# Reading an antibody interface on a UPF0033 domain

The binder covers a patch of β-strands and neighbouring loops on a UPF0033 domain-containing protein from Acetobacteraceae. The strands present a mix of small nonpolar, polar and charged side chains, bordered by a loop near the N-terminus and another carrying a proline and an aspartate.

Target sequence: MNDALMPEQHNGTSATALDITAEKCPMTFVRTRLALDVLAPGGLLAVRLMGEEPHRNVSRSARALGHSIVADTPQPDGSVVLTIRKKEASPTPA

Starting antibody Fv: VH: QVQLVQSGAEVKKPGASVKVSCKASGYTFTEYNMHWVRQAPGQGLEWMGYISLFFSDIKYNEKFKGKATMTSDTSASTAYMELSSLRSDDTAVYYCARSGVTELYLDYWGQGTTVTVSS VL: DIVMTQSPSTLSASVGDRVTITCKASQSVSKYLAWYQQKPGKAPKLLISDATTLQSGVPSRFSGSGSGTEFTLTISSLQPDDFATYFCQQYKSLPWTFGQGTKLEIK

All structures and binding effects described here are computed, and none has been measured. Binder residues carry H: for the heavy chain or L: for the light chain and are numbered sequentially along each, while target residues have no prefix. Each trial mutates the parent sequence, meaning the best design so far.

## The heavy chain over the strands

Trial 1 makes H:p.Phe54Leu in CDR-H2, and the variant is predicted to perform far worse against the target than the parent sequence. H:Phe54 lies across Ala15, Ala17 and Ala46, whose methyl groups suit a broad, flat ring. Leucine is also hydrophobic but may be too small to cover them. The variant cannot be placed reliably on the target, so this remains an inference.

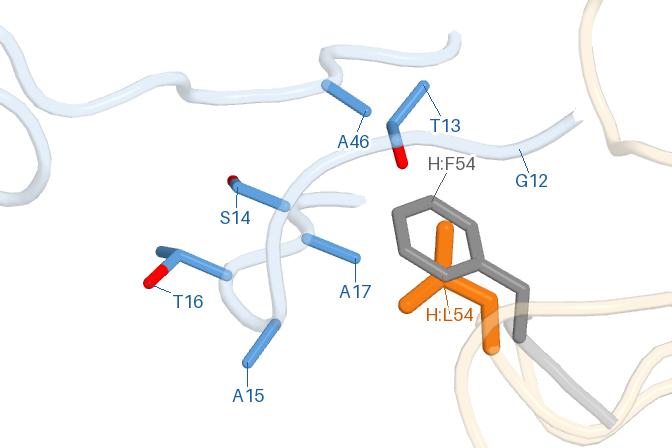
H:p.Phe54Leu near Ala15, Ala17 and Ala46, with the old side chain in gray, the new one in orange and target residues in blue. Throughout, dashed lines are the polar contacts of just the one model drawn; only those that persist from model to model count as bonds in the text.

Trial 2 applies H:p.Val101Trp and H:p.Thr102Asp in CDR-H3, and predicted binding is enhanced. Where H:Val101 offers a backbone hydrogen bond to Gln75, the much larger tryptophan rests against His10, Ala15, Ala46, Val81 and Thr83 and hydrogen-bonds to the Thr13 backbone. H:Asp102 keeps threonine's contacts with Thr73 and Val81, adds hydrogen bonds to His10 and Thr73, and bonds to Gln75 through its backbone.

The binder also shifts, and H:Glu31 now lies against Ser14. Added burial and polar pairing may both help, but their contributions cannot be separated. Both mutations enter the parent sequence.

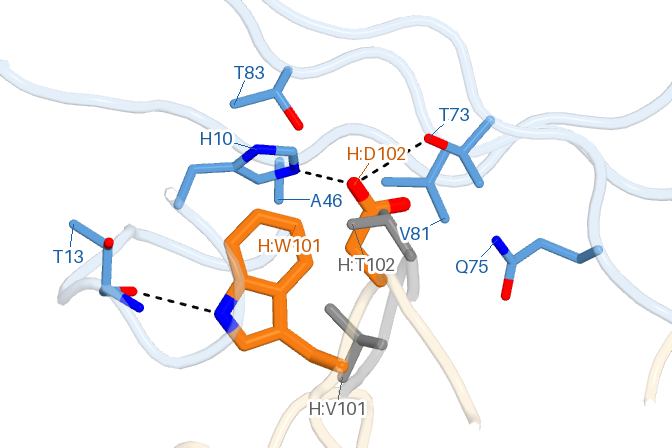
H:p.Val101Trp and H:p.Thr102Asp among His10, Thr13, Ala46, Thr73, Gln75, Val81 and Thr83.

## Around Arg48 and the flanking loops

Trial 3 combines H:p.Asp57Asn in CDR-H2 with H:p.Gly100Arg in CDR-H3, after which the binder is expected to grip the target more loosely. Neutral asparagine gives up the salt bridge to Arg48, and the positive H:Lys59 now sits close to that arginine. H:Arg100 hydrogen-bonds to the Thr13 backbone, whereas glycine only brushes Asn11, but H:Trp101 loses its hold on Thr13 and His10. Either disturbance could account for the decline, and neither mutation is kept.

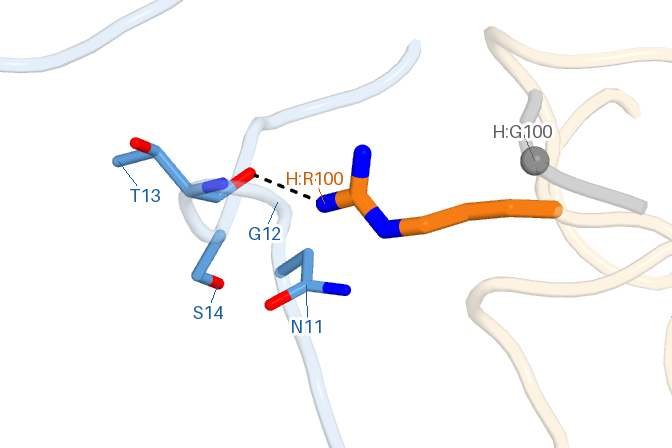
H:p.Gly100Arg beside Asn11, Gly12, Thr13 and Ser14.

Trial 4 pairs H:p.Gly100Asp with L:p.Leu94Phe in CDR-L3, a combination that disfavors binding in the model. H:Asp100 gains a hydrogen bond to His10. L:Phe94 still lies against Pro76 and Asp77 but lacks leucine's backbone-to-backbone bond with Pro76. Elsewhere, H:Trp101 loses its bond to Thr13, and packing of H:Tyr32 with Gly12 and H:Lys59 with Asp77 disappears. These scattered losses seem to outweigh the gain, and the parent sequence stands.

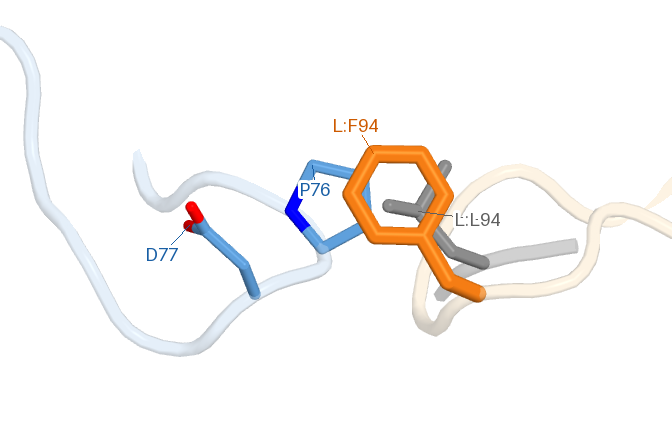
L:p.Leu94Phe beside Pro76 and Asp77.

## The alanine patch

Trial 5 repeats H:p.Phe54Leu, now alongside the altered CDR-H3, and the prediction is that it binds the target far worse. Leucine holds Ala17 but does not cover Ala15 or Ala46. The adjacent H:Phe55 picks up Ala46, yet H:Asp102 loses its hydrogen bonds to Thr73 and Gln75, suggesting that the ring helps seat more than its own loop. The mutation is discarded.

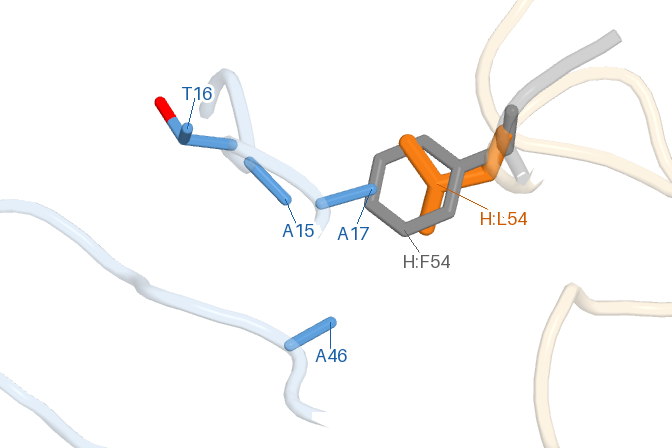
H:p.Phe54Leu with Ala15, Thr16, Ala17 and Ala46.

Trial 6, H:p.Phe54Asn, is predicted to leave the binder much less able to bind. No dependable structure of the complex emerges, though a small polar amide is plausibly a poor substitute for a ring lying on methyl groups. H:Phe54 stays.

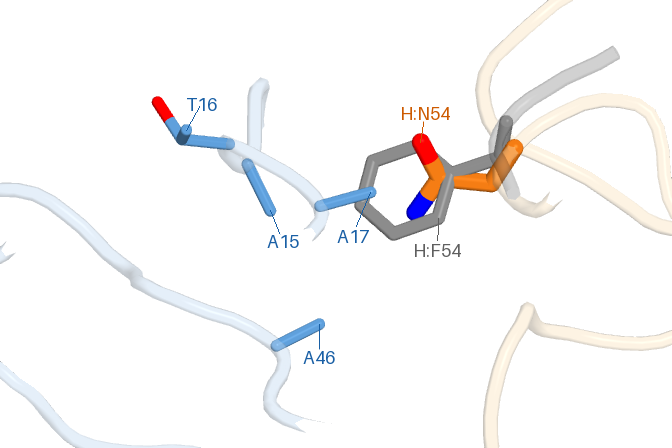
H:p.Phe54Asn with Ala15, Thr16, Ala17 and Ala46.

## The Pro76 loop and the stretch around Ala15

Trial 7 makes L:p.Leu94Trp, which is computed to perform on par with the parent sequence. Tryptophan contacts Pro76 and Asp77 as leucine does, but the backbone bond to Pro76 is lost, as are the H:Lys59 salt bridge to Asp77 and the H:Trp101 bond to Thr13. Aromatic rings often sit well against proline, which may offset those losses. Leucine remains in the parent sequence.

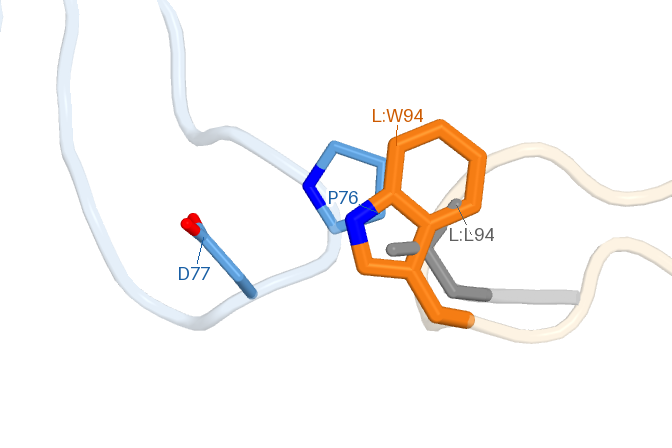
L:p.Leu94Trp beside Pro76 and Asp77.

Trial 8 applies H:p.Glu31Gln in CDR-H1, and modelled binding is enhanced. Glutamate touches Ser14 and hydrogen-bonds to it. Glutamine keeps the contact but bonds to the Ala15 backbone instead. Its amide has a similar reach and can donate as well as accept hydrogen bonds, which may suit this uncharged loop better than a carboxylate does. The mutation is carried forward.

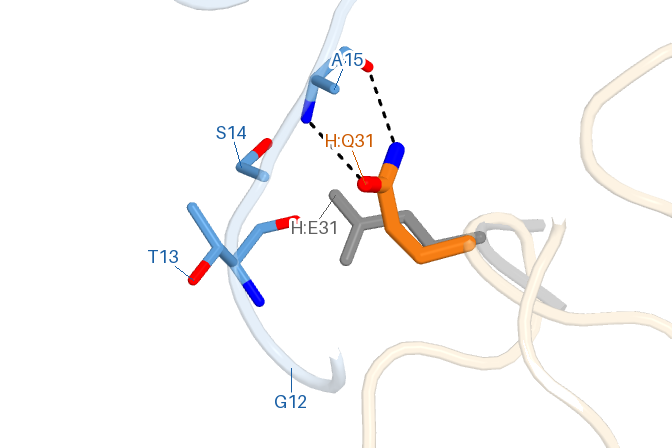
H:p.Glu31Gln along Gly12, Thr13, Ser14 and Ala15.

Trial 9 makes H:p.Phe54Leu in this updated parent sequence, and the binder is expected to grip far more loosely. The ring now spans Thr16 as well as Ala15, Ala17 and Ala46, while leucine reaches only Ala17. With no contacts changing elsewhere, lost coverage is the simplest explanation. Phenylalanine is retained.

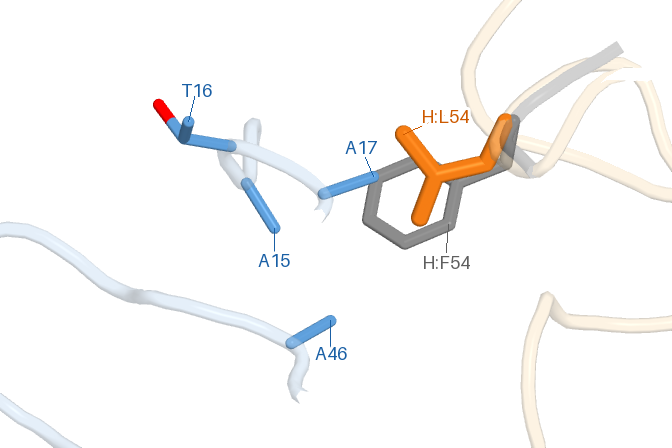
H:p.Phe54Leu near Ala15, Thr16, Ala17 and Ala46.

Trial 10 revisits L:p.Leu94Trp, which here is predicted to favor binding. Both side chains rest against Pro76 and Asp77, and H:Lys59 again loses its salt bridge, so the contacts show no obvious gain. One difference from trial 7 is that the parent sequence already lacks the backbone bond to Pro76, so tryptophan may have less to compensate for. A mutation's value can depend on its background, and L:Trp94 now joins the parent sequence.

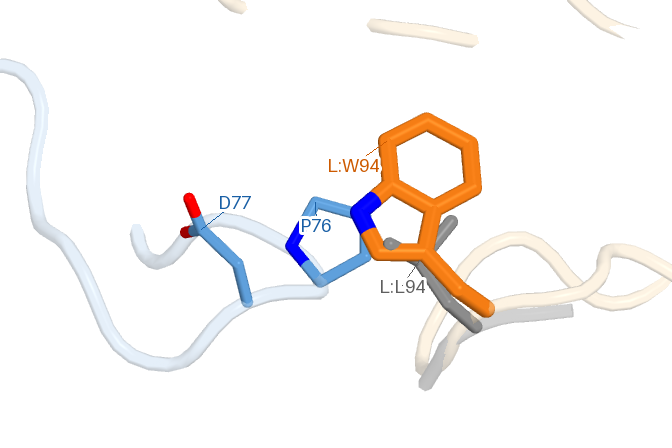
L:p.Leu94Trp with Pro76 and Asp77.

## CDR-H3 and its neighbouring loops

Trial 11 combines H:p.Gly100Leu with L:p.Lys92Gln in CDR-L3, and the computed verdict is much weaker binding. In the parent sequence, H:Gly100 only grazes Asn11, and L:Lys92 scarcely reaches Gln75 and Pro76. The variant's placement is too uncertain for contacts to explain the drop. Glycine may allow a loop shape that larger residues resist, but the light-chain mutation could also be responsible. Both are dropped.

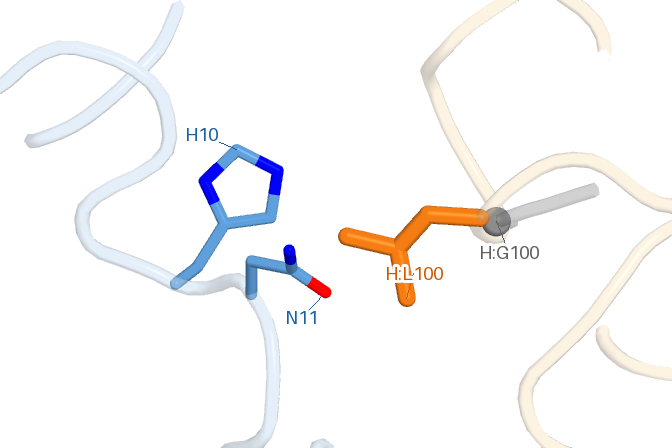
H:p.Gly100Leu near His10 and Asn11.

Trial 12, with H:p.Gly100Ala and H:p.Leu104Ile, is expected to leave the binder far less able to bind. Alanine only skims Asn11 and Gly12, and isoleucine, which branches closer to the backbone, loses leucine's contact with Pro76. Between them, H:Trp101 regains its Thr13 bond but leaves His10, and H:Asp102 leaves Thr73. These modest changes appear to unsettle the loop, though neither can be singled out. The parent sequence is unchanged.

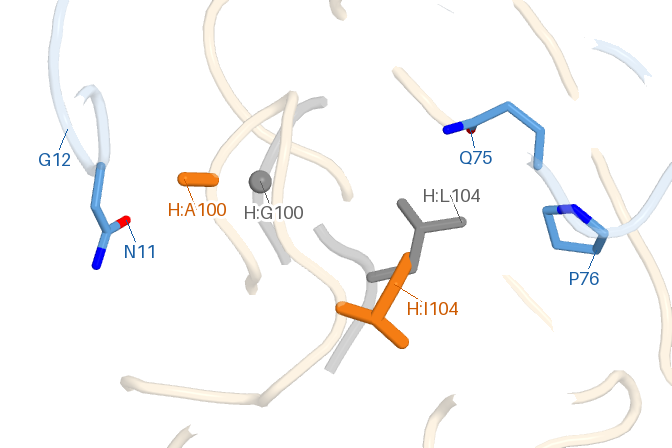
H:p.Gly100Ala and H:p.Leu104Ile with Asn11, Gly12, Gln75 and Pro76.

Trial 13 makes H:p.Phe54Tyr and H:p.Asp102Lys, and the variant performs far worse than the parent sequence in the model. Tyrosine keeps Ala17 and Ala46 but trades packing against Ala15 and Thr16 for a hydrogen bond to the Ala15 backbone, while H:Gln31 loses both Ser14 and Ala15. Long, positive lysine reproduces none of aspartate's hydrogen bonds and makes only glancing contact with Ala71 and Thr73. Either site could drive the loss, and neither mutation is kept.

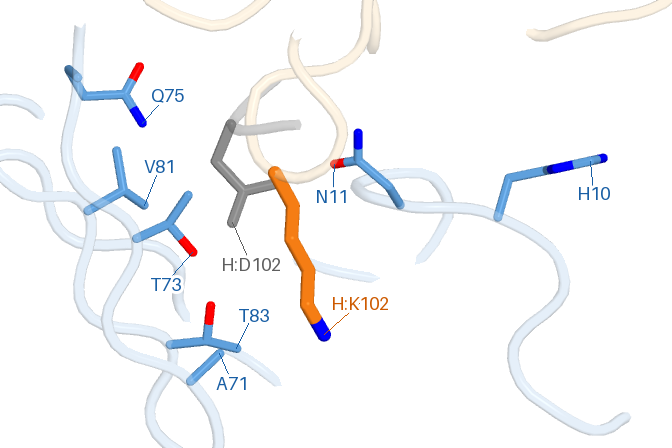
H:p.Asp102Lys among His10, Ala71, Thr73, Gln75 and Val81.

Trial 14 applies H:p.Phe54Leu with L:Trp94 in place, and predicted binding is reduced. Coverage again shrinks to Ala17, and H:Asp102 loses its bonds to Thr73 and Gln75 along with its Val81 contact. The light-chain tryptophan apparently does not remove the need for the ring, and H:Phe54 stays.

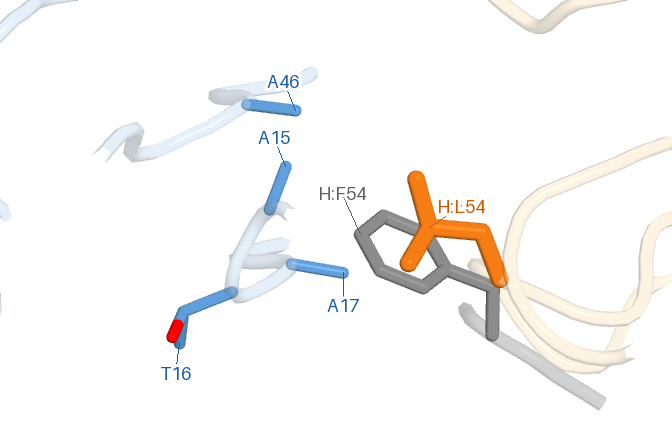
H:p.Phe54Leu beside Ala15, Thr16, Ala17 and Ala46.

Trial 15 makes H:p.Tyr105Gly in CDR-H3, after which the binder is predicted to grip much more loosely. Neither residue makes lasting contact with the target, yet H:Asp102 loses its bonds to Thr73 and Gln75 and its packing with Val81, while H:Trp101 gains Thr83. The tyrosine probably supports the loop's shape in a way that flexible glycine cannot. The mutation is discarded.

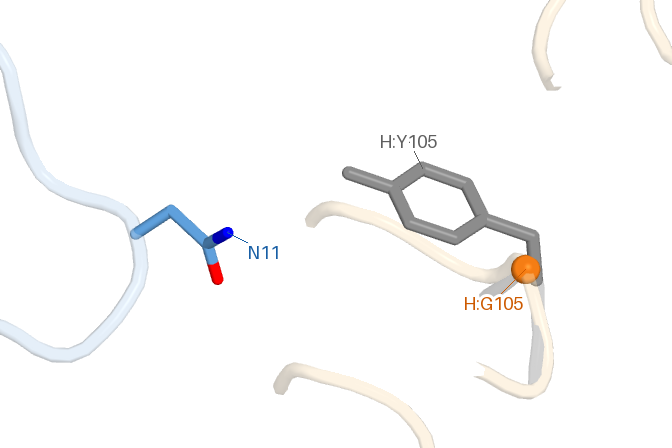
H:p.Tyr105Gly with the target's Asn11.

## The interface as a whole

The best design is the one reached in trial 10, carrying H:p.Glu31Gln, H:p.Val101Trp, H:p.Thr102Asp and L:p.Leu94Trp. It is predicted to bind far better than the starting Fv, and its interface is modelled with confidence.

Final sequence: VH: QVQLVQSGAEVKKPGASVKVSCKASGYTFTQYNMHWVRQAPGQGLEWMGYISLFFSDIKYNEKFKGKATMTSDTSASTAYMELSSLRSDDTAVYYCARSGWDELYLDYWGQGTTVTVSS VL: DIVMTQSPSTLSASVGDRVTITCKASQSVSKYLAWYQQKPGKAPKLLISDATTLQSGVPSRFSGSGSGTEFTLTISSLQPDDFATYFCQQYKSWPWTFGQGTKLEIK

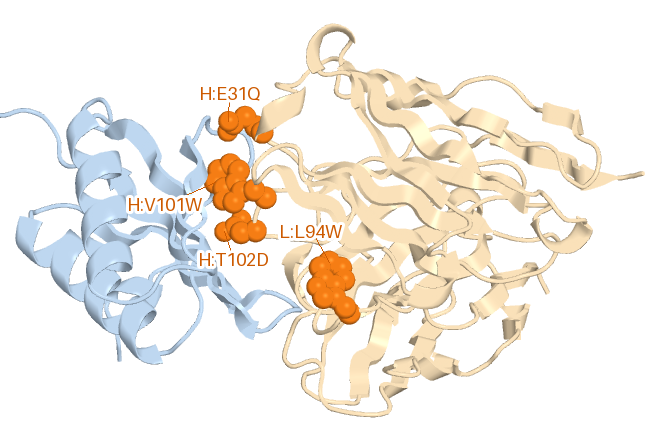
The whole final complex, with the target in pale blue, the binder in pale orange and side chains that differ from the start as orange spheres.

The predictions favor broad aromatic side chains over the target's alanine-rich surface: H:Phe54 across Ala15, Thr16, Ala17 and Ala46, and H:Trp101 against His10, Ala15 and Ala46. That tryptophan is favored together with the short, acidic H:Asp102, which bonds to His10, Thr73 and Gln75. At the edges, they favor a neutral amide at H:31 for the Ala15 backbone and, in that background, tryptophan at L:94 against Pro76 and Asp77. The design also keeps H:Phe55 on the strands, H:Asp57 opposite Arg48 and H:Leu104 on Pro76, though none of these is tested alone.

The predictions argue most clearly against a smaller, nonaromatic residue at H:54 and against reducing H:Tyr105 to glycine. With less certainty, because these mutations come in pairs, they also discourage replacing H:Gly100, neutralizing H:Asp57 or reversing the charge of H:Asp102.